# Shaping a minibinder against prefoldin subunit 4

Our target is prefoldin subunit 4 from Steinernema, possibly just one domain of it. Prefoldin is a chaperone that helps newly made proteins fold.

Target sequence: MATKKTVVTSADQAEINQFACLHMDTTEKKDELEKSASTLKSIGEAQDEMLLLDEEDMKSVPYKCGVIFIHCDEDNDEMGEMLEEDKDALESKVAELTEKISRNEKKMGDLKKVLYEKFGDNINLENNDD

Starting minibinder, 79 residues: MSEEEEEEAEELLQRLMERFAEALEESGEPPSPRLIRKLKTLQYNNRILRELVENNDDLDEELLEEFYDAAFEAVKEMD

This is the structural model for those sequences.
Amino acid sequence: MATKKTVVTSADQAEINQFACLHMDTTEKKDELEKSASTLKSIGEAQDEMLLLDEEDMKSVPYKCGVIFIHCDEDNDEMGEMLEEDKDALESKVAELTEKISRNEKKMGDLKKVLYEKFGDNINLENNDD
Amino acid sequence: MSEEEEEEAEELLQRLMERFAEALEESGEPPSPRLIRKLKTLQYNNRILRELVENNDDLDEELLEEFYDAAFEAVKEMD
């Protein structure tokens, strides 16, 4: 291949470093989001199952929160309140993570455009595997 | 990259990892999740820079060292 020289400036270096930092932050937040969303789905399934149970079936229903099982000796109203509080906290966390990921991905998209315009096929920002 | 150039790039990456490990030893603590995140960020950045230099036929050890040092400093200041 013929010698093709592209000047890499300190500003280019800063943009590449910023992209790498955003990439790792986004990856961590997506993993956290996935775990939180899975727990939220499990809470919703527990709420749905509680709607189908009569009072006698509810006396020994274990409450699951993440990987922790909680045995509740109290009636349906108190267990329902515990599930709703856990649900509200997780919904807030999921919304926050989603917003942070969206902001990060917008910044990364802008950086991708600038870097690909300058370096073309000489730069590869698409590898997300570890 | 030729085998010689690839070996030089690996040596530079090894020196960066050793500098990071020295900082960890000075702390006297086991690696924190933040430190592991910084290390992974450096590895990702170093891959990008290595490929950029490789594709431009502009393989200069001093230039690579400048990029690796700048990446290390940027990652160090992430927090």

The site combines the target's N-terminal loop, Lys5 to Thr9, the helical stretch from Ser10 to Lys29, and the C-terminal region from Phe119 to Asp130.

Everything we say about binding comes from scoring predicted structures, so both poses and outcomes are computed, never measured. We compare each mutant with the baseline, the best design so far. Substitutions are always in the binder, which begins without a reliable pose.

## 1. Y44S + L52W

We shrink a tyrosine and enlarge a leucine on the binder's second helix. Neither has known contacts yet.

The mutant ranks worse. Its placement is also uncertain, so contacts cannot tell us why.

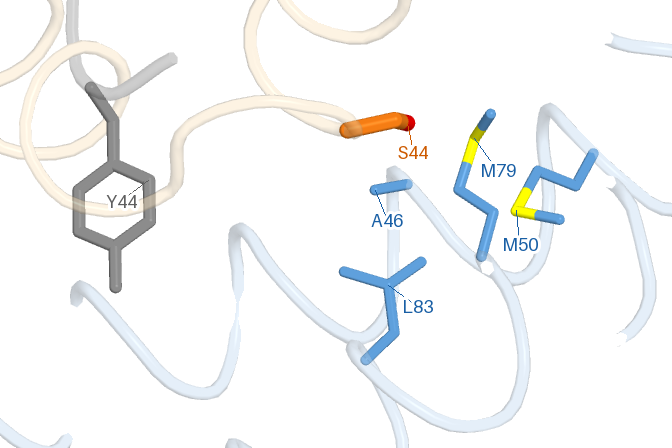
Y44S, with the old binder overlaid on the new pose near target Ala46, Met50, Met79 and Leu83; old side chains are gray, new ones orange and target residues blue. These views use one predicted model apiece and draw its polar contacts as dashes; some don't hold up in repeat predictions, and the text doesn't count them.

## 2. T41I + E51Q + F67E

On helix 2, Thr41 becomes greasier and Glu51 loses its charge, while Phe67 on helix 3 becomes acidic. Their partners, if any, are unknown.

The calculation disfavors this combination. We still have no trustworthy complex to explain it, and we keep the starting design.

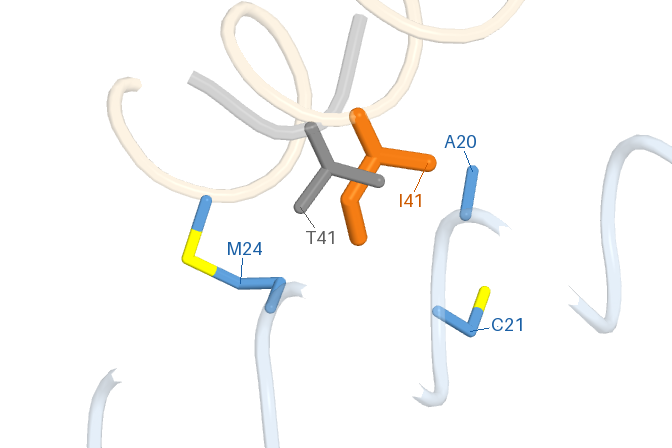
T41I beside target Ala20, Cys21 and Met24.

## 3. D57V + L63V

Valine replaces Asp57, in the loop between helices 2 and 3, and Leu63, early in helix 3. Neither old residue has contacts we can assign.

Predicted affinity increases greatly, and this becomes the baseline. A definite pose emerges: Val57 nestles against target Thr6, Phe119 and Asn122, and Val63 against target Val8, Thr9 and Gln13. A small hydrophobic group at 57 plausibly bridges the target's two ends better than a carboxylate, though the valines arrive together and share the credit.

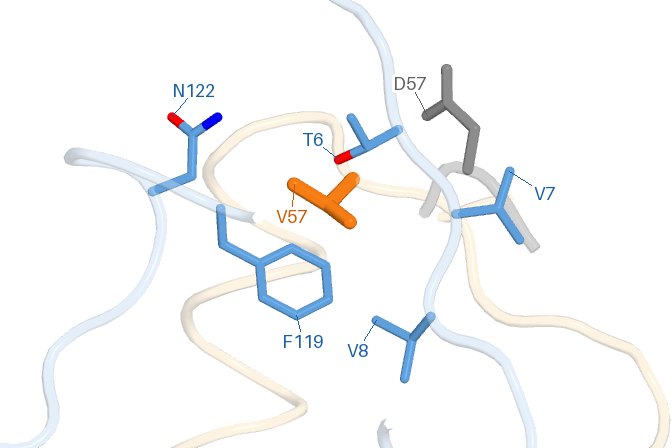
D57V, with the old binder overlaid on the new pose, among target Thr6, Val7, Val8, Phe119 and Asn122.

## 4. Q43K + Y44M + F67H

Binder Tyr44 lies across target Phe19, Ala20, His23 and Met24 and hydrogen-bonds to the target's Leu125 backbone. Gln43 has no regular partner, and Phe67 just grazes target Gln13.

This mutant is predicted to bind more tightly, so we carry all three substitutions forward. Met44 covers the same patch without the hydrogen bond, Lys43 and His67 contribute little contact, and binder Asp58 now rests on target Lys5 and Val7. Flexible methionine may fit this largely nonpolar surface better than a rigid ring, but its effect is not isolated.

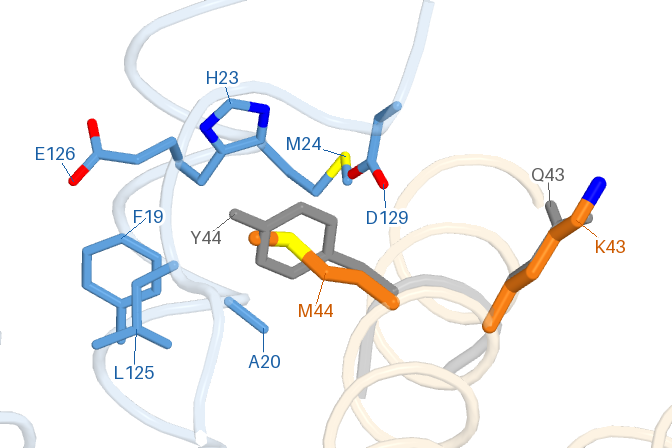
Y44M and Q43K with target Phe19, Ala20, His23, Met24, Leu125, Glu126 and Asp129.

## 5. M1D + R37K + L49F

Binder Met1 makes no lasting contact. On helix 2, Arg37 forms salt bridges with target Asp25 and Glu28, and Leu49 brushes target Val8, Gln13 and Ile16.

Predicted affinity decreases, and the baseline stands. Lys37 keeps the salt bridges, Asp1 stays unengaged, and Phe49 presses on the residues leucine only brushed. Meanwhile, binder Asp58 leaves target Val7, and binder Glu66 loses its hydrogen bond to target Ser10. Perhaps the larger ring nudges the target's N-terminal segment out of place.

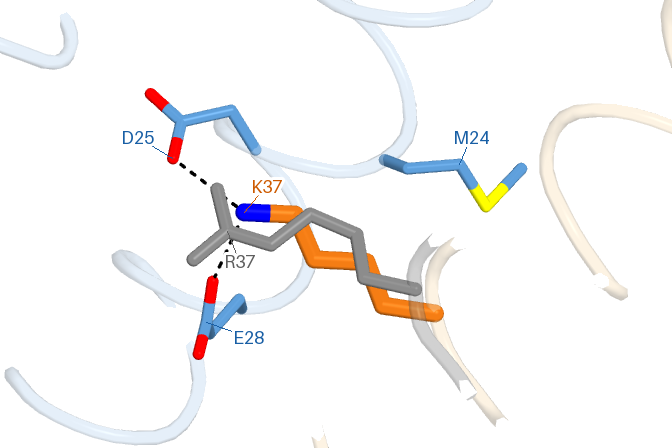
R37K facing target Met24, Asp25 and Glu28.

## 6. E51L + L52W + E62H

Binder Leu52 sits against target Phe119, Asn122 and Ile123, while Glu51 skims target Asn122 and Asn124. On helix 3, Glu62 hydrogen-bonds to target Ser10.

The mutant ranks far worse and has no dependable pose. Tryptophan may be too big for leucine's space, consistent with mutant 1, although removing Glu62 could also matter.

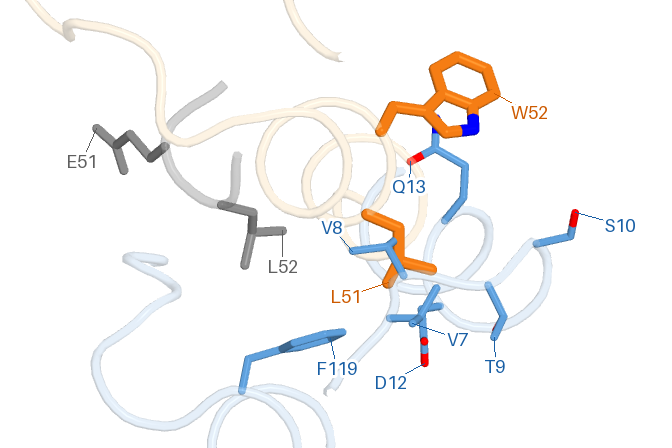
L52W and E51L, overlaid on the baseline pose, with target Val7 through Ser10, Asp12, Gln13 and Phe119.

## 7. A9L + D60E + E66S

Ala9, on the binder's first helix, has no target partner. In the loop, Asp60 makes a backbone-to-backbone hydrogen bond with target Val8, and on helix 3, Glu66 hydrogen-bonds to target Ser10.

The calculation favors this mutant, and we adopt it as the baseline. Glu60 keeps the backbone pairing, leans on target Thr9 and hydrogen-bonds to the target's Ser10 backbone. Ser66 only grazes target Gln13, Leu9 makes no steady contact, and binder Asp58 slips off target Val7. The extra reach at 60 is a likely contributor, though we cannot separate it from the other changes.

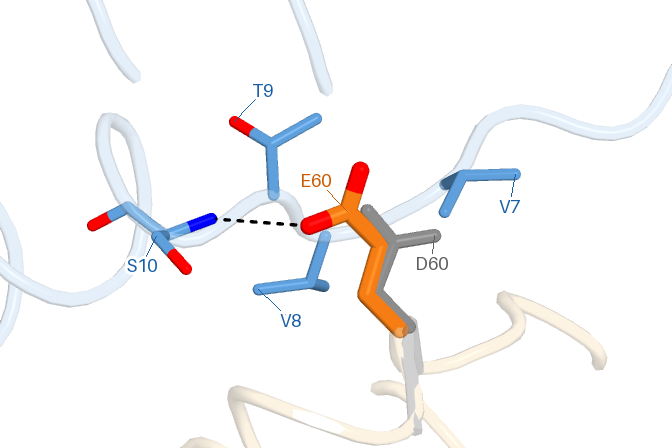
D60E alongside target Val7, Val8, Thr9 and Ser10.

## 8. R37M + E54R

Binder Arg37 touches target Met24 and pairs with target Asp25 and Glu28, but also lies near the target's positively charged Lys29. Glu54, further along helix 2, has no consistent contact.

The ranking hardly moves, and we keep the baseline. Met37 lies against target Met24 and Glu28, Arg54 finds no partner, and binder Arg47 loses its hydrogen bond to target Asn128. The salt bridges may be worth little because they are offset by repulsion from Lys29.

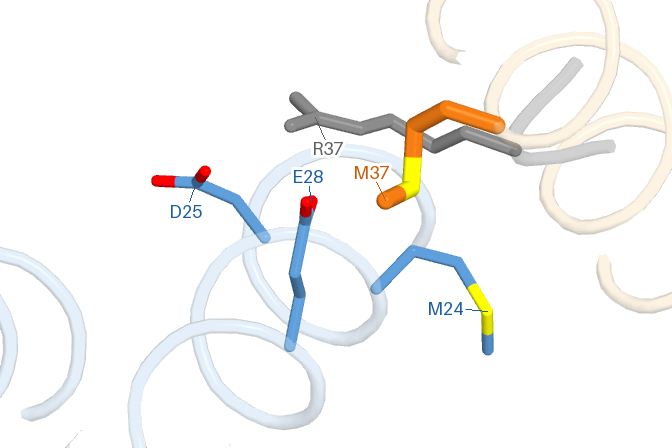
R37M next to target Met24, Asp25 and Glu28.

## 9. N45A + L59I + V75I

Binder Asn45, on helix 2, hydrogen-bonds to target Asn17, and loop residue Leu59 rests on target Val8. Val75, on helix 3, has no regular target contact.

Predicted affinity is essentially unchanged, so nothing carries forward. Ala45 lightly touches target Ile16, Asn17 and Ala20, Ile59 keeps the Val8 contact, and Ile75 stays unengaged. Binder Asp58 regains target Val7, while binder Glu60 loses its bond to target Ser10. The hydrogen bond at 45 appears dispensable.

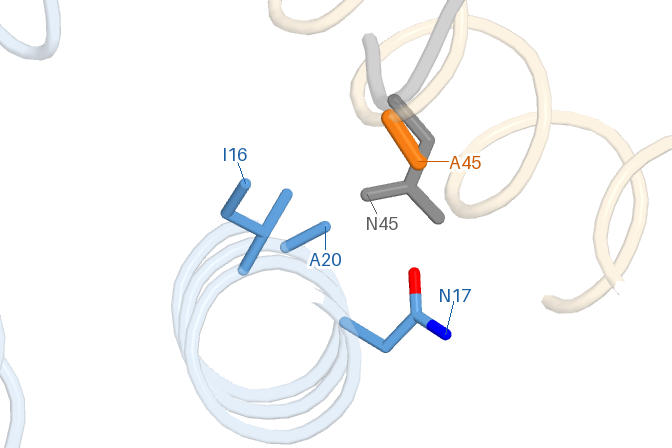
N45A opposite target Ile16, Asn17 and Ala20.

## 10. N45D + I48Y + S66N

Binder Ile48, on helix 2, contacts both target Ile16 and target Ile123. Asn45 bonds to target Asn17, and Ser66 sits at the fringe by target Gln13.

This combination is strongly disfavored by the calculation, and its pose becomes unreliable. Since alanine is tolerated at 45, the lost amide is an unlikely explanation. Tyrosine may crowd the two isoleucines, or Asp45 may bring a charge into a poorly hydrated spot.

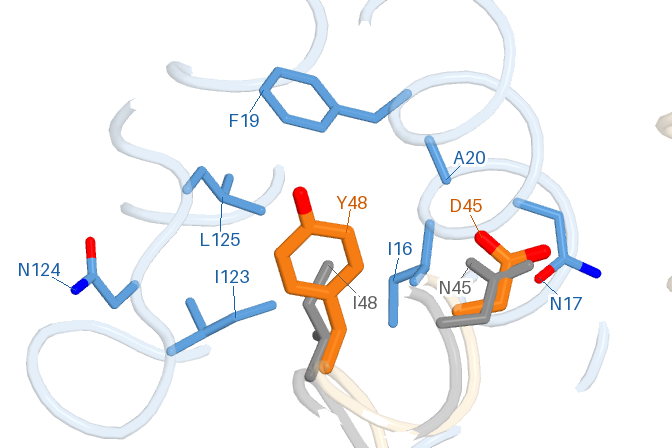
I48Y and N45D with target Ile16, Asn17, Phe19, Ala20, Ile123, Asn124 and Leu125.

## 11. N56E + V63K

In the binder's loop, Asn56 just reaches target Lys5. Val63 fits against target Val8, Thr9 and Gln13, and its backbone hydrogen-bonds to Gln13.

The mutant is predicted to bind much more weakly. Glu56 still only skims Lys5, while Lys63 holds no steady target contact. Binder Met78 picks up target Cys21, and binder Arg47 lets go of target Asn128. A long, charged side chain probably cannot occupy valine's compact niche.

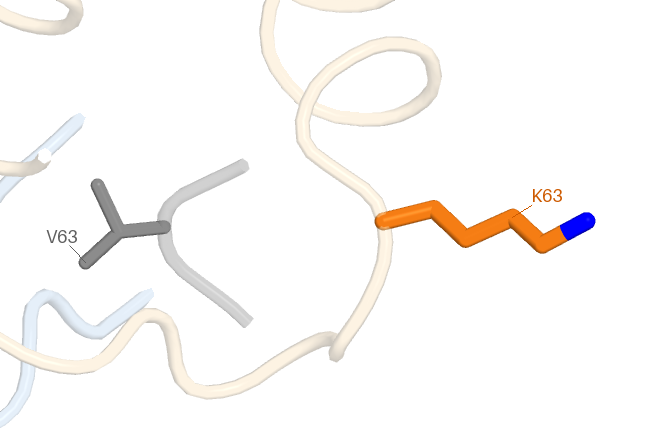
V63K, with the old binder overlaid on the new pose and no target residue near enough to draw.

## 12. K43H + M44Y + V63S

Binder Lys43 brushes target Asp129, and Met44 covers target Phe19, Ala20, His23, Met24 and Asn128. Val63 occupies its niche by target Val8, Thr9 and Gln13.

Predicted affinity decreases sharply. His43 has no partner, Tyr44 keeps the helical patch but misses Asn128, and Ser63 retains only Val8. Binder Arg47 and Glu60 lose hydrogen bonds to target Asn128 and Ser10, and new contacts with target Gln13 and Val7 do not compensate. Serine seems too small and polar at 63, though restoring tyrosine may add to the cost.

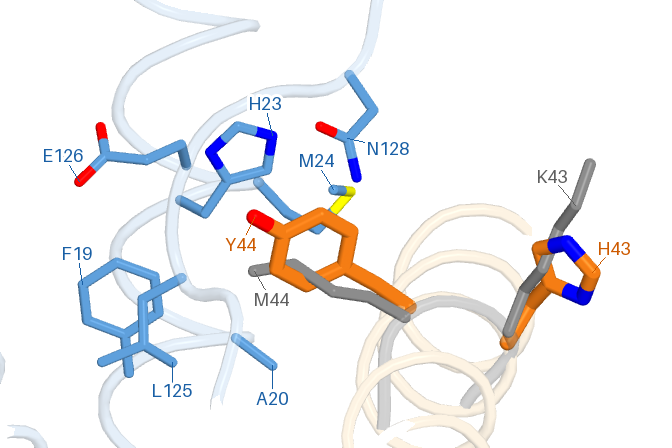
M44Y and K43H with target Phe19, Ala20, His23, Met24, Leu125, Glu126 and Asn128.

## 13. E51Q + N55Y + E60M

Near the end of helix 2, binder Asn55 lies against target Asn122 and hydrogen-bonds to its backbone, while Glu51 grazes target Asn122 and Asn124. Glu60 holds target Val8, Thr9 and Ser10.

The mutant ranks much worse, with no credible placement. Tyrosine probably cannot reproduce the short-range bond at 55, and methionine gives up the polar tip at 60. Either could contribute.

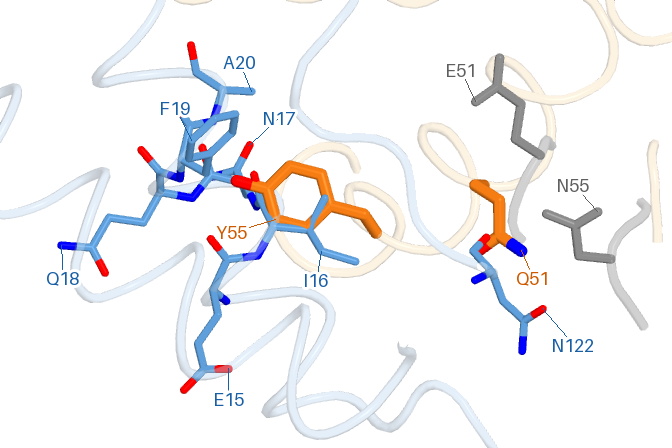
N55Y and E51Q, overlaid on the baseline pose, with target Glu15 through Ala20 and Asn122.

## 14. E51Y + V57L + V63S

Binder Val57 touches target Phe119 and Asn122, and Val63 touches target Val8, Thr9 and Gln13. Glu51 remains at the rim, by target Asn122 and Asn124.

The calculation heavily disfavors this mutant and cannot place it with confidence. Ser63 recurs from mutant 12, which makes it a suspect, but the added bulk at 51 or 57 may also interfere.

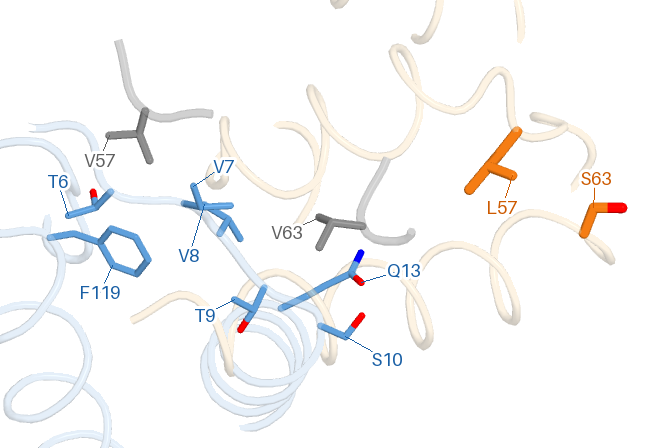
V63S and V57L, overlaid on the baseline pose, with target Thr6 through Ser10, Gln13 and Phe119.

## 15. N45L + E51A + E60Q

We remove binder Asn45's bond to target Asn17, trim the peripheral Glu51, and neutralize Glu60, which runs along target Val8 to Ser10.

This mutant ranks about level with the baseline, which we retain. Leu45 settles on target Ile16, Asn17 and Ala20, Ala51 skims target Asn122, and Gln60 preserves glutamate's contacts. Binder Val57 gains target Val7, while binder Met44 and Arg47 release target Asn128. Position 60 apparently depends more on reach and polarity than on charge.

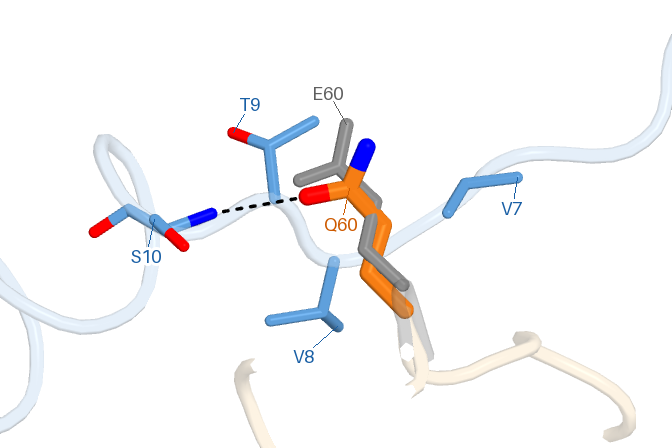
E60Q alongside target Val7, Val8, Thr9 and Ser10.

## 16. N56G + L59I

Both substitutions fall in the binder's loop, where Asn56 brushes target Lys5 and Leu59 rests on target Val8.

Predicted binding holds steady, and so does the baseline. Gly56 and Ile59 keep those contacts; binder Asp58 gains target Val7, and binder Thr41 leaves target Cys21. As in mutant 9, either aliphatic shape seems to serve at 59.

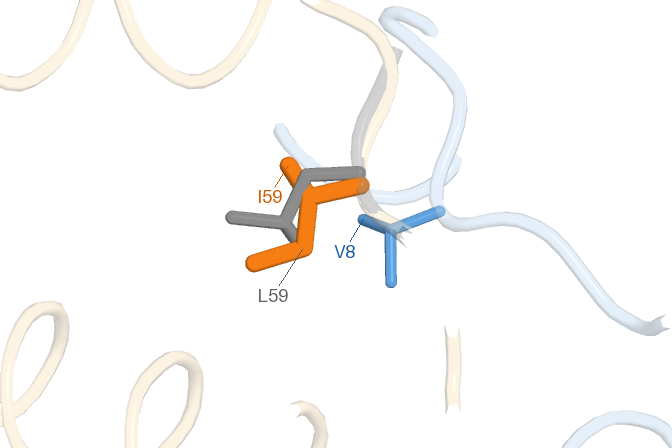
L59I against target Val8.

## 17. R37M + K76R

We again replace binder Arg37, with its salt bridges to target Asp25 and Glu28. Lys76, on helix 3, has no lasting target contact.

The calculation shows no real preference, so we keep neither substitution. Met37 lies on target Met24 and Glu28, Arg76 stays unengaged, and binder Met44 and Arg47 lose target Asn128. This supports our inference that the charge at 37 is optional.

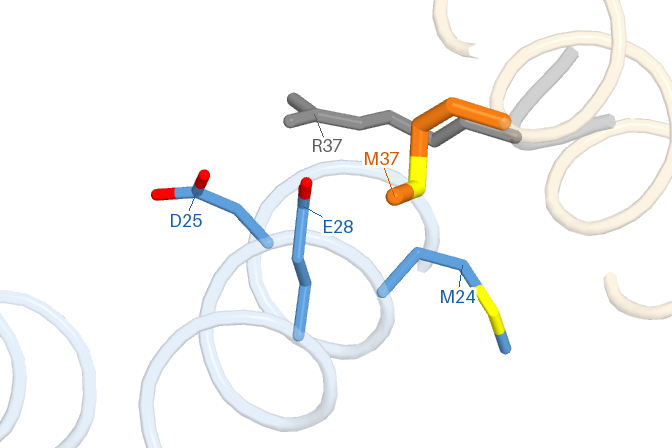
R37M with target Met24, Asp25 and Glu28.

## What this target wants

The best design is mutant 7, carrying A9L + Q43K + Y44M + D57V + D60E + L63V + E66S + F67H. It ranks far better than the start and has a confidently predicted interface.

Final sequence: MSEEEEEELEELLQRLMERFAEALEESGEPPSPRLIRKLKTLKMNNRILRELVENNVDLEEEVLESHYDAAFEAVKEMD

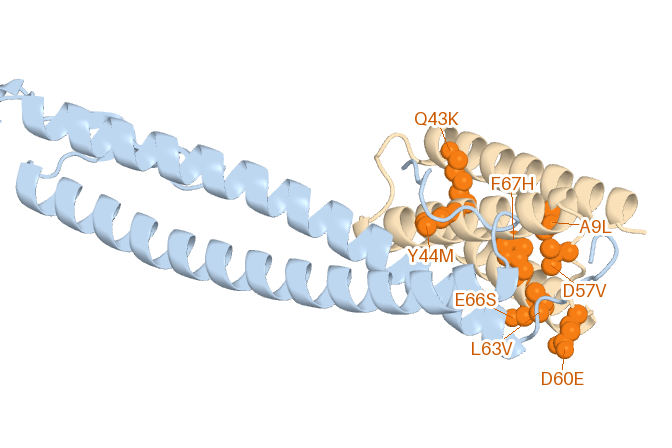
The whole final complex, with the target pale blue, the binder pale orange and the side chains that differ from the start as orange spheres.

The predictions favor a nonpolar stripe along the binder's second helix: Met44 on the target's patch around Phe19 and Met24, Ile48 between target Ile16 and Ile123, and Leu52 against target Phe119. Beside it, binder Arg47 and Asn55 hydrogen-bond to the backbone of the target's C-terminal loop.

They also favor a close grip on the target's N-terminal segment. That means compact valines at binder positions 57 and 63, leucine or isoleucine at 59, and backbone pairing from 58 and 60 to target Val8. Glutamate or glutamine at 60, together with Glu62, reaches target Ser10.

The binder's charge at 37, its amide at 45 and its side chain at 56 look negotiable. The calculation disfavors mutants with lysine or serine at 63, or with large aromatics at 48, 49, 52 or 55. Those substitutions always come with others, so each warning is an inference, and the repeated losses at 63 give the best-supported one.